# A minibinder against a surface-adhesin protein E-like domain

The target was a surface-adhesin protein E-like domain-containing protein from Betaproteobacteria, possibly just one domain of it.

Target sequence: MQKLIYIVLFLLFSSQALAEWTLIFANDETDAKYYVDLSSLNKRKETIRMMTLEDYTAPEIAKKGQKKISYNSVKTLSEFNCGLETMRVLSYSVYKNQMAFGEPILSKGIPFEWSKVNHNTVNDAYLNIACNEI

Starting 74-residue minibinder: EPRPLFRMTREAAEELLRQFERSADAFFSGDDDDDEILFEVLVHQLLRQYRSSGGDNPDVFELAQEFFRRFRRR

Co-folded model of the target and the binder:
Amino acid sequence: MQKLIYIVLFLLFSSQALAEWTLIFANDETDAKYYVDLSSLNKRKETIRMMTLEDYTAPEIAKKGQKKISYNSVKTLSEFNCGLETMRVLSYSVYKNQMAFGEPILSKGIPFEWSKVNHNTVNDAYLNIACNEI
Amino acid sequence: EPRPLFRMTREAAEELLRQFERSADAFFSGDDDDDEILFEVLVHQLLRQYRSSGGDNPDVFELAQEFFRRFRRR
Repeated sequence: MQKLIYIVLFLLFSSQALAEWTLIFANDETDAKYYVDLSSLNKRKETIRMMTLEDYTAPEIAKKGQKKISYNSVKTLSEFNCGLETMRVLSYSVYKNQMAFGEPILSKGIPFEWSKVNHNTVNDAYLNIACNEI
Repeated sequence: EPRPLFRMTREAAEELLRQFERSADAFFSGDDDDDEILFEVLVHQLLRQYRSSGGDNPDVFELAQEFFRRFRRR
């Protein structure tokens, strides 16, 4: 009994992704919720990296030819230049489950070009959070 | 300080679509089907963010659809 309790507690602390998703915006009309993982913040020389998540309650479908996927969340690693107010995406991971649970069904890690962050966008909110740590 | 207001103007949405266009070569440098499916996911994210900000301008949806058609012709 006691050893099983310790094993269960250990698995709870070590087996889950320790991402702590903080909701920053939700709009029920579009069925999308936007999260940041503040524990993922990674300061570099002049930039900051942060994981973000877009989560849907209803599955989304993407098709090309005969291929079709159903997905409920997309996790993004982004990099922000606070002084220039620019960002780029470093990787995307698409998940069948909500909240990036389980293994991604598609993943691509290739740096996009840097681009200006436009005001009044979700990316502007991400930039402000990453650069100011609210 | 005002809270973030996700109200995307038509001009901001067009700029984001141009930024996607400039990055499209990264999606064609590897696998054809998986890269195109992922690109569709990303375009849907942009359109959803536009709608989340209260946008329902048909011109923006038409622009995004035209961009997606050009991408698929590549």

The target's site ran from a pocket around F25, T121 and V122, across strands bearing Y34, E54 and Y92, to a patch around I69, V94 and L106, bordered by K63, K64 and K108. The binder laid its N-terminal loop over the pocket, its second helix across the strands, and its first helix along the target loop containing F112 and N118.

All structures and binding outcomes here came from computation, not experiment. Each design was compared with the best design so far, initially the starting one. Substitutions and unqualified residues below belong to the binder.

## The two helices and the N-terminal loop

The combination of D34V, D35Y and V41M was predicted to weaken binding. D34 and D35 had formed salt bridges with target K67 and K108, while V41 had rested against target Y71. The new complex could not be placed reliably. Lost charge pairing or crowding by methionine could have been responsible, but the three substitutions could not be separated.

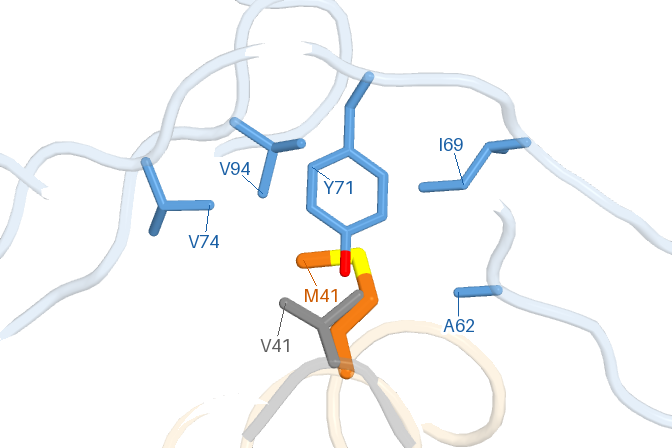
V41M is shown near target I69, Y71 and V94, with the old side chain gray, the new one orange and target residues blue. Each close-up shows one of several predicted models, with close polar atoms joined by dashes; some don't hold up in repeat predictions, and the text doesn't count them.

Weaker binding was also predicted for E15L with S29E. E15, on the first helix, had only grazed target N118, and neither leucine there nor either residue at loop position 29 held a lasting contact. F27 picked up target K108, but the contacts did not explain the decline.

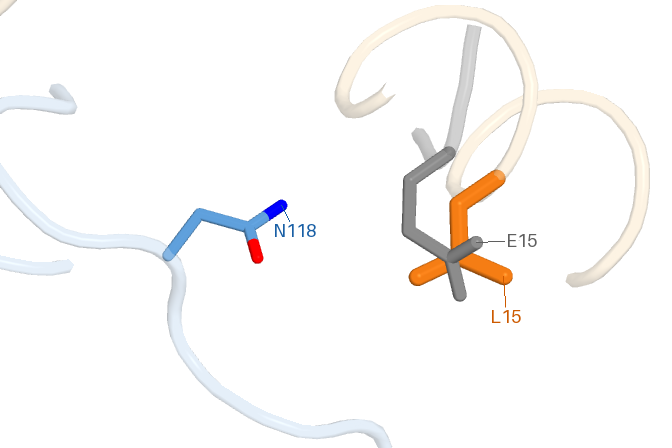
E15L is shown beside target N118.

In the N-terminal loop, F6W and M8S together were predicted to weaken binding. F6 had nestled among the target's F25, T121, V122 and A125, with M8 against target T121. Neither replacement stayed in contact, and the backbone hydrogen bond between R7 and target N120 disappeared. The loop seemed to have let go, perhaps because a bulkier ring and a small polar serine made a poor pair for this largely nonpolar surface.

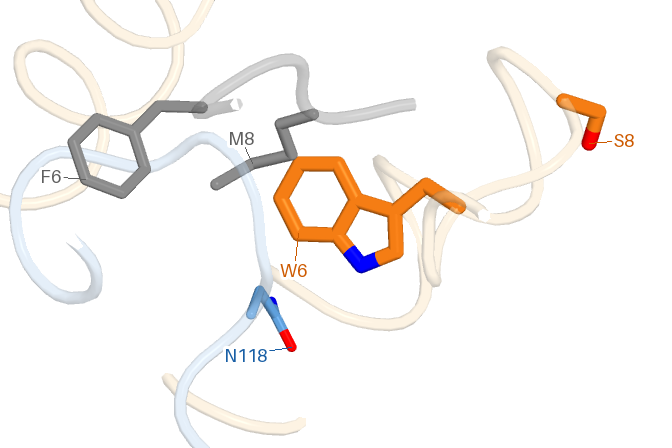
F6W and M8S are shown with target N118, the old binder superimposed on the new pose.

D34S with L38E, both on the second helix, was predicted to weaken binding greatly. D34 had paired with target K67 and touched target L106, and L38 had lain along target K108. No dependable arrangement emerged afterwards. Glutamate might look a natural partner for lysine, but much of a lysine is hydrocarbon, which leucine may have suited better. Losing the charge at 34 could also have contributed.

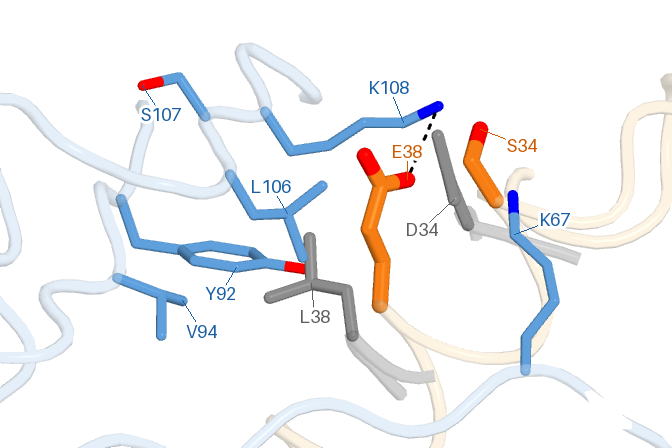
L38E and D34S appear with target K67, Y92, L106 and K108.

L5I, D35E and E40S left predicted binding about the same, and the starting design was retained. E35 preserved the salt bridge to target K108, as another carboxylate could, and I5 merely brushed target N120. S40 lost the hydrogen bond that E40 had made to the backbone of target K63. Gains elsewhere, including a salt bridge from R22 to target E113, may have offset this.

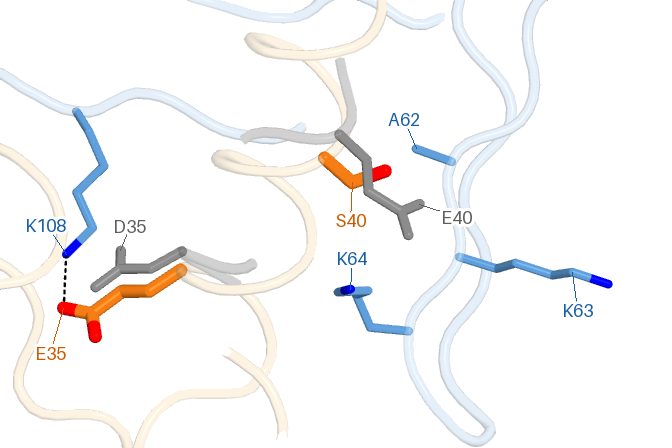
E40S and D35E are shown with target A62, K63, K64 and K108.

A design carrying F6S, E15F and R72Y was predicted to weaken binding. It had no trustworthy pose from which to read contacts. E15 had been marginal, and replacing R72 on the third helix removed a positive charge near target K64, which would ordinarily relieve repulsion. Taking the F6 ring out of its pocket was therefore a plausible cause, though not an isolated one.

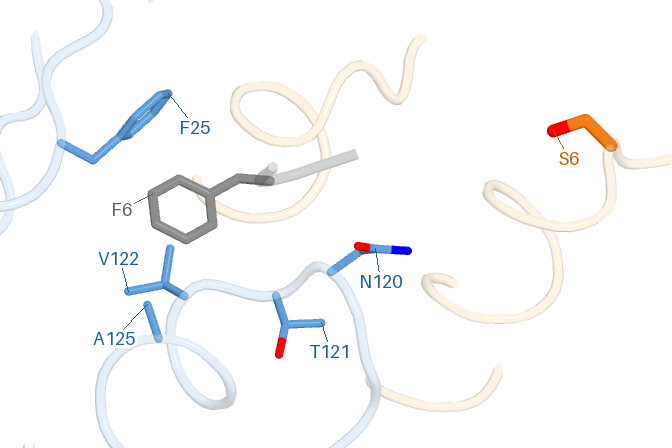
F6S is shown near target F25, T121, V122 and A125, with the variant superimposed on the earlier design's pose.

## Polar contacts along the second helix

Pairing D33N with E40M was predicted to weaken binding. Position 33 lost its faint touch on target K67. Methionine could not reproduce the hydrogen bond from E40 to the backbone of target K63, and only skimmed that residue. Farther along, S52 lost its contacts with target F25 and T30. Since the E40S design had shed the same backbone bond without a net penalty, that loss alone was an incomplete explanation.

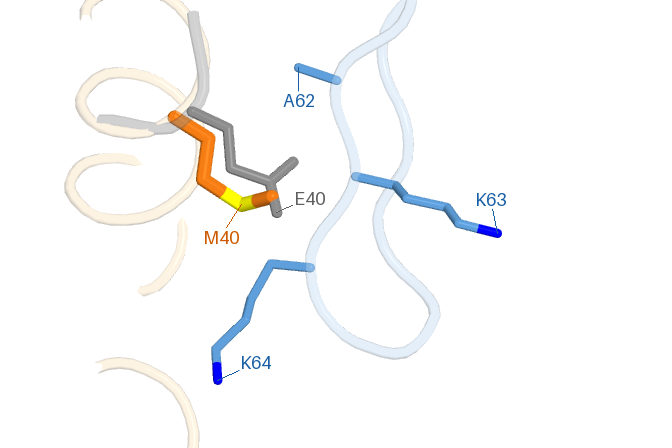
E40M is shown beside target A62, K63 and K64.

E15Q and Q45E made no appreciable difference to predicted binding. Q15 went from the edge of the interface to a hydrogen bond with the backbone of target K116. Q45 had leaned on target E54 and V74, whereas E45 hydrogen-bonded to target Y34 and Y56 but brought its negative charge close to target E54. Repulsion may have cancelled the new bonds, and neither substitution was kept.

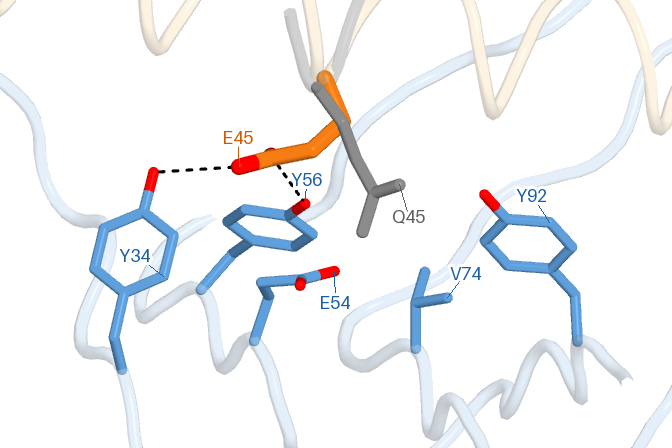
Q45E appears among target Y34, E54, Y56, V74 and Y92.

With R48G and Q49L, predicted binding was essentially unchanged. R48 had made salt bridges to target E54 and E60 and a hydrogen bond to target Y56, all lost with glycine. L49 kept glutamine's contact with target V122 and added target Y34, while the first helix rearranged its hydrogen bonds. Either these changes compensated, or the arginine network was worth less than it looked, since charged groups pay to shed water. This pair was not carried forward.

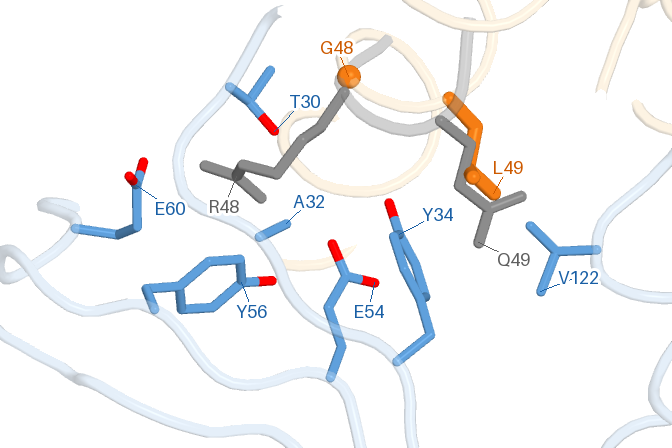
R48G and Q49L are shown with target Y34, E54, Y56, E60 and V122.

## The loop pocket and the helical faces

F6W, Q19N and R51N were together predicted to weaken binding. This time tryptophan stayed against target F25 and V122, but lacked phenylalanine's packing with target T121 and A125. N19 still touched target S115, exchanging hydrogen bonds to that residue and the backbone of target K116 for one to the backbone of target E113. Position 51 remained peripheral. A poorer fit for tryptophan was consistent with both designs containing it, although neither tested it alone.

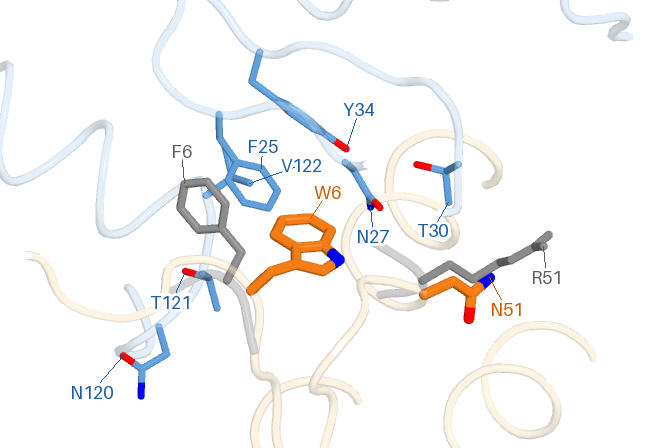
F6W and R51N appear with target F25, N27, T30, T121 and V122.

The prediction for F6N, Q19R and R72F was weaker binding. Asparagine removed the aromatic ring from the pocket, arginine replaced a hydrogen-bond partner of target S115, and phenylalanine removed the charge near target K64. The resulting pose was too uncertain to interpret, as had happened with serine at position 6, suggesting that small polar side chains served this pocket poorly.

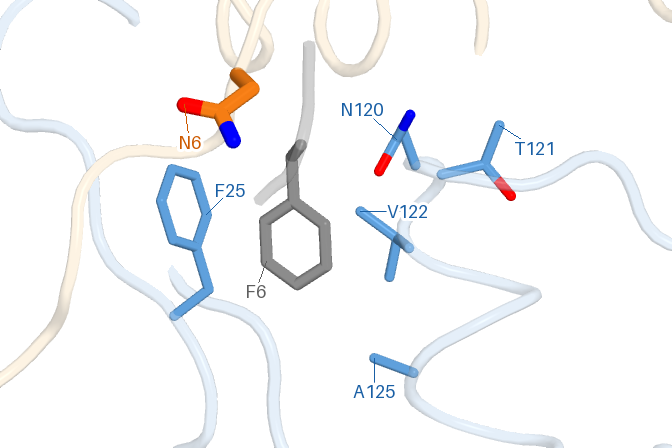
F6N is shown near target F25, T121, V122 and A125, with the variant overlaid on the earlier design's pose.

S23A, D35N and L42I were predicted neither to strengthen nor to weaken binding appreciably. A23 gave up serine's contact with target F112, while I42 reached that ring and kept leucine's contact with target Y92. N35 replaced the salt bridge to target K108 with a hydrogen bond. These modest exchanges apparently balanced, and the starting sequence remained the best design so far.

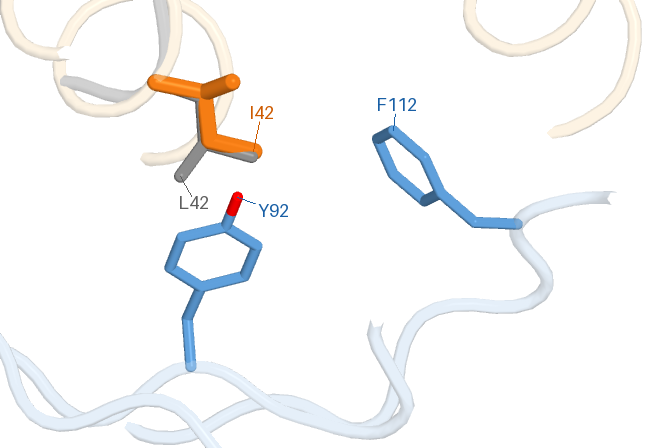
L42I is shown with target Y92 and F112.

## The lysine-bordered patch

E1L, A12E and I37F were predicted to strengthen binding greatly, and this became the best design so far. Position 1 made no lasting contact before or after, and E12 touched target N118 more lightly than alanine had. The conspicuous change was on the second helix. I37 had contacted the target's K63, K64, K67, I69 and L106. F37 dropped target K67 but extended to the target's A62, Y71, V94 and I105.

The broad ring probably filled this hydrophobic patch more completely, though it was not tested alone. F27 also gained target P111, and F28 gained target K108 and I110. The improvement came despite the loss of salt bridges from D34 and E36 to target K67 and K64.

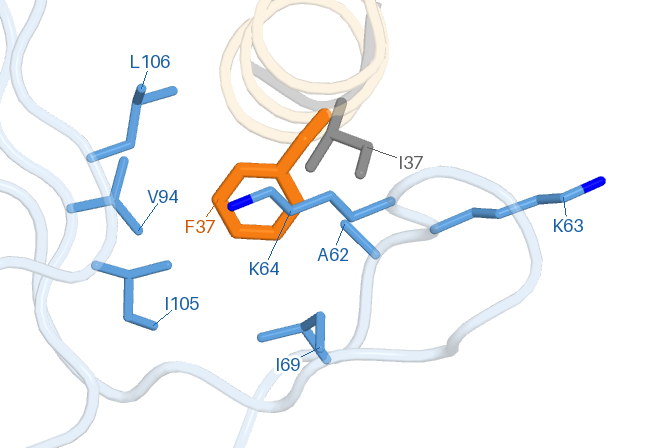
I37F appears among target A62, K63, K64, I69, V94, I105 and L106.

On that background, F37Q with V41I was predicted to weaken binding sharply. Q37 touched only target K64 and K67, abandoning the nonpolar residues that the ring had covered. I41 retained valine's contacts with target Y71 and V94 and added target A62, making position 37 the likelier cause. The salt bridge from D34 to target K67 returned without rescuing the design.

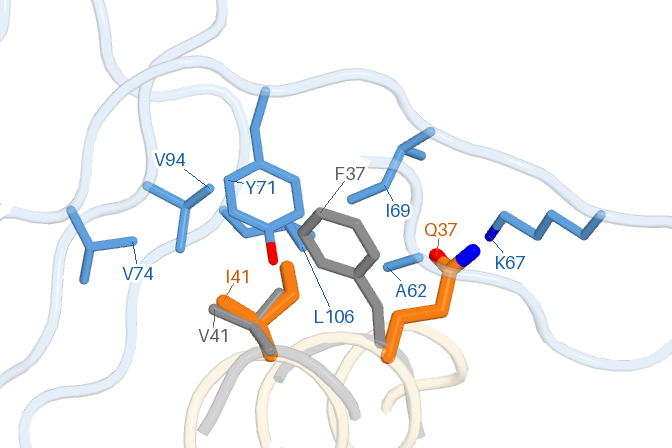
F37Q and V41I are shown with target A62, K67, I69, Y71, V94 and L106.

## The central strands and the target loop around T121

A large loss of binding was predicted for F6M with L42E. In the best design so far, F6 contacted the target's F25, N120, T121 and V122, and methionine kept only target N120, although L5 moved against target T121 and V122. E42 stayed against target Y92 and added a hydrogen bond to it. That bond may not have repaid the cost of putting a charge where leucine had been, and reduced packing at position 6 could equally have mattered.

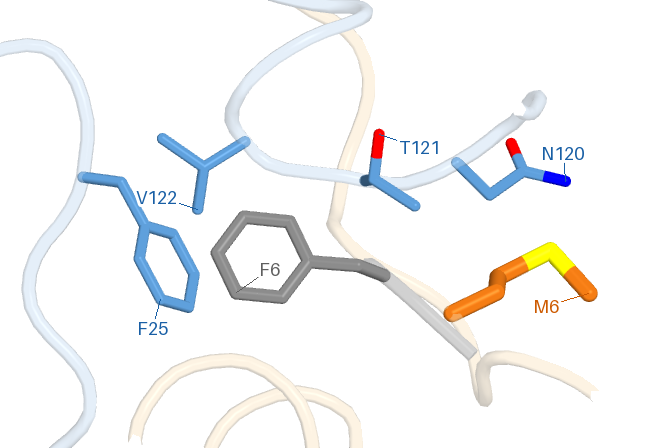
F6M is shown beside target F25, N120, T121 and V122.

R7T and L16E were predicted to strengthen binding, and both were kept. Position 7 lightly touched target N120 with either side chain. L16 had only brushed target N118, whereas E16 hydrogen-bonded to it and settled against target T121. E12 also gained a hydrogen bond to target N120, and F6 reached target Y34. Glutamate plausibly suited this polar loop because asparagine amides can donate hydrogen bonds to a carboxylate, though a contribution from T7 could not be excluded.

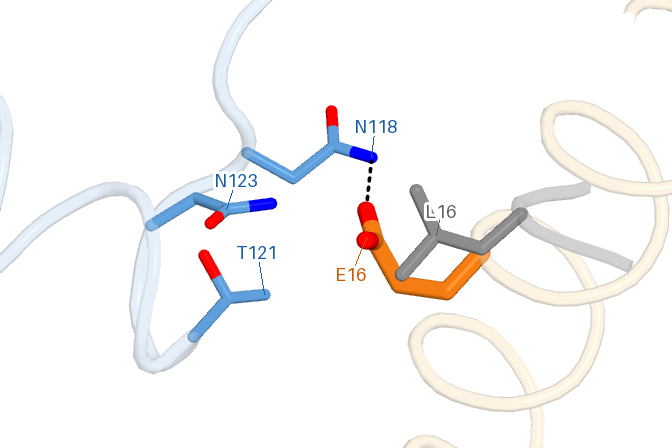
L16E appears with target N118, T121 and N123.

## The whole interface

The best design overall carried E1L, R7T, A12E, L16E and I37F. It was predicted to bind far more strongly than the start, with a confidently modelled interface.

Final sequence: LPRPLFTMTREEAEEELRQFERSADAFFSGDDDDDEFLFEVLVHQLLRQYRSSGGDNPDVFELAQEFFRRFRRR

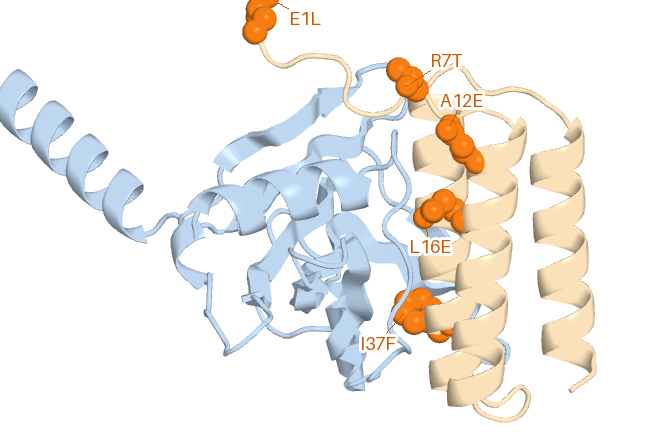
The whole final complex is shown with the target pale blue, the binder pale orange and side chains that differ from the start as orange spheres.

The predictions favored a phenylalanine at each end of the site: F37 in the patch around target I69, V94 and L106, and F6 against target F25, T121 and V122. Every design replacing F6 fared worse, although each carried other substitutions. Between these anchors, they favored nonpolar side chains at 38, 41 and 42, facing target K108, Y71 and Y92, with F27 and F28 covering target I110 and F112.

At the polar edges, the favored design used hydrogen-bond acceptors: E12 and E16 for target N120 and N118, and E40 for the backbone of target K63. The salt bridges at 35 and 48 appeared more negotiable. The predictions argued against designs with tryptophan, methionine or small polar residues at 6, glutamine at 37, or glutamate in place of the leucines at 38 and 42.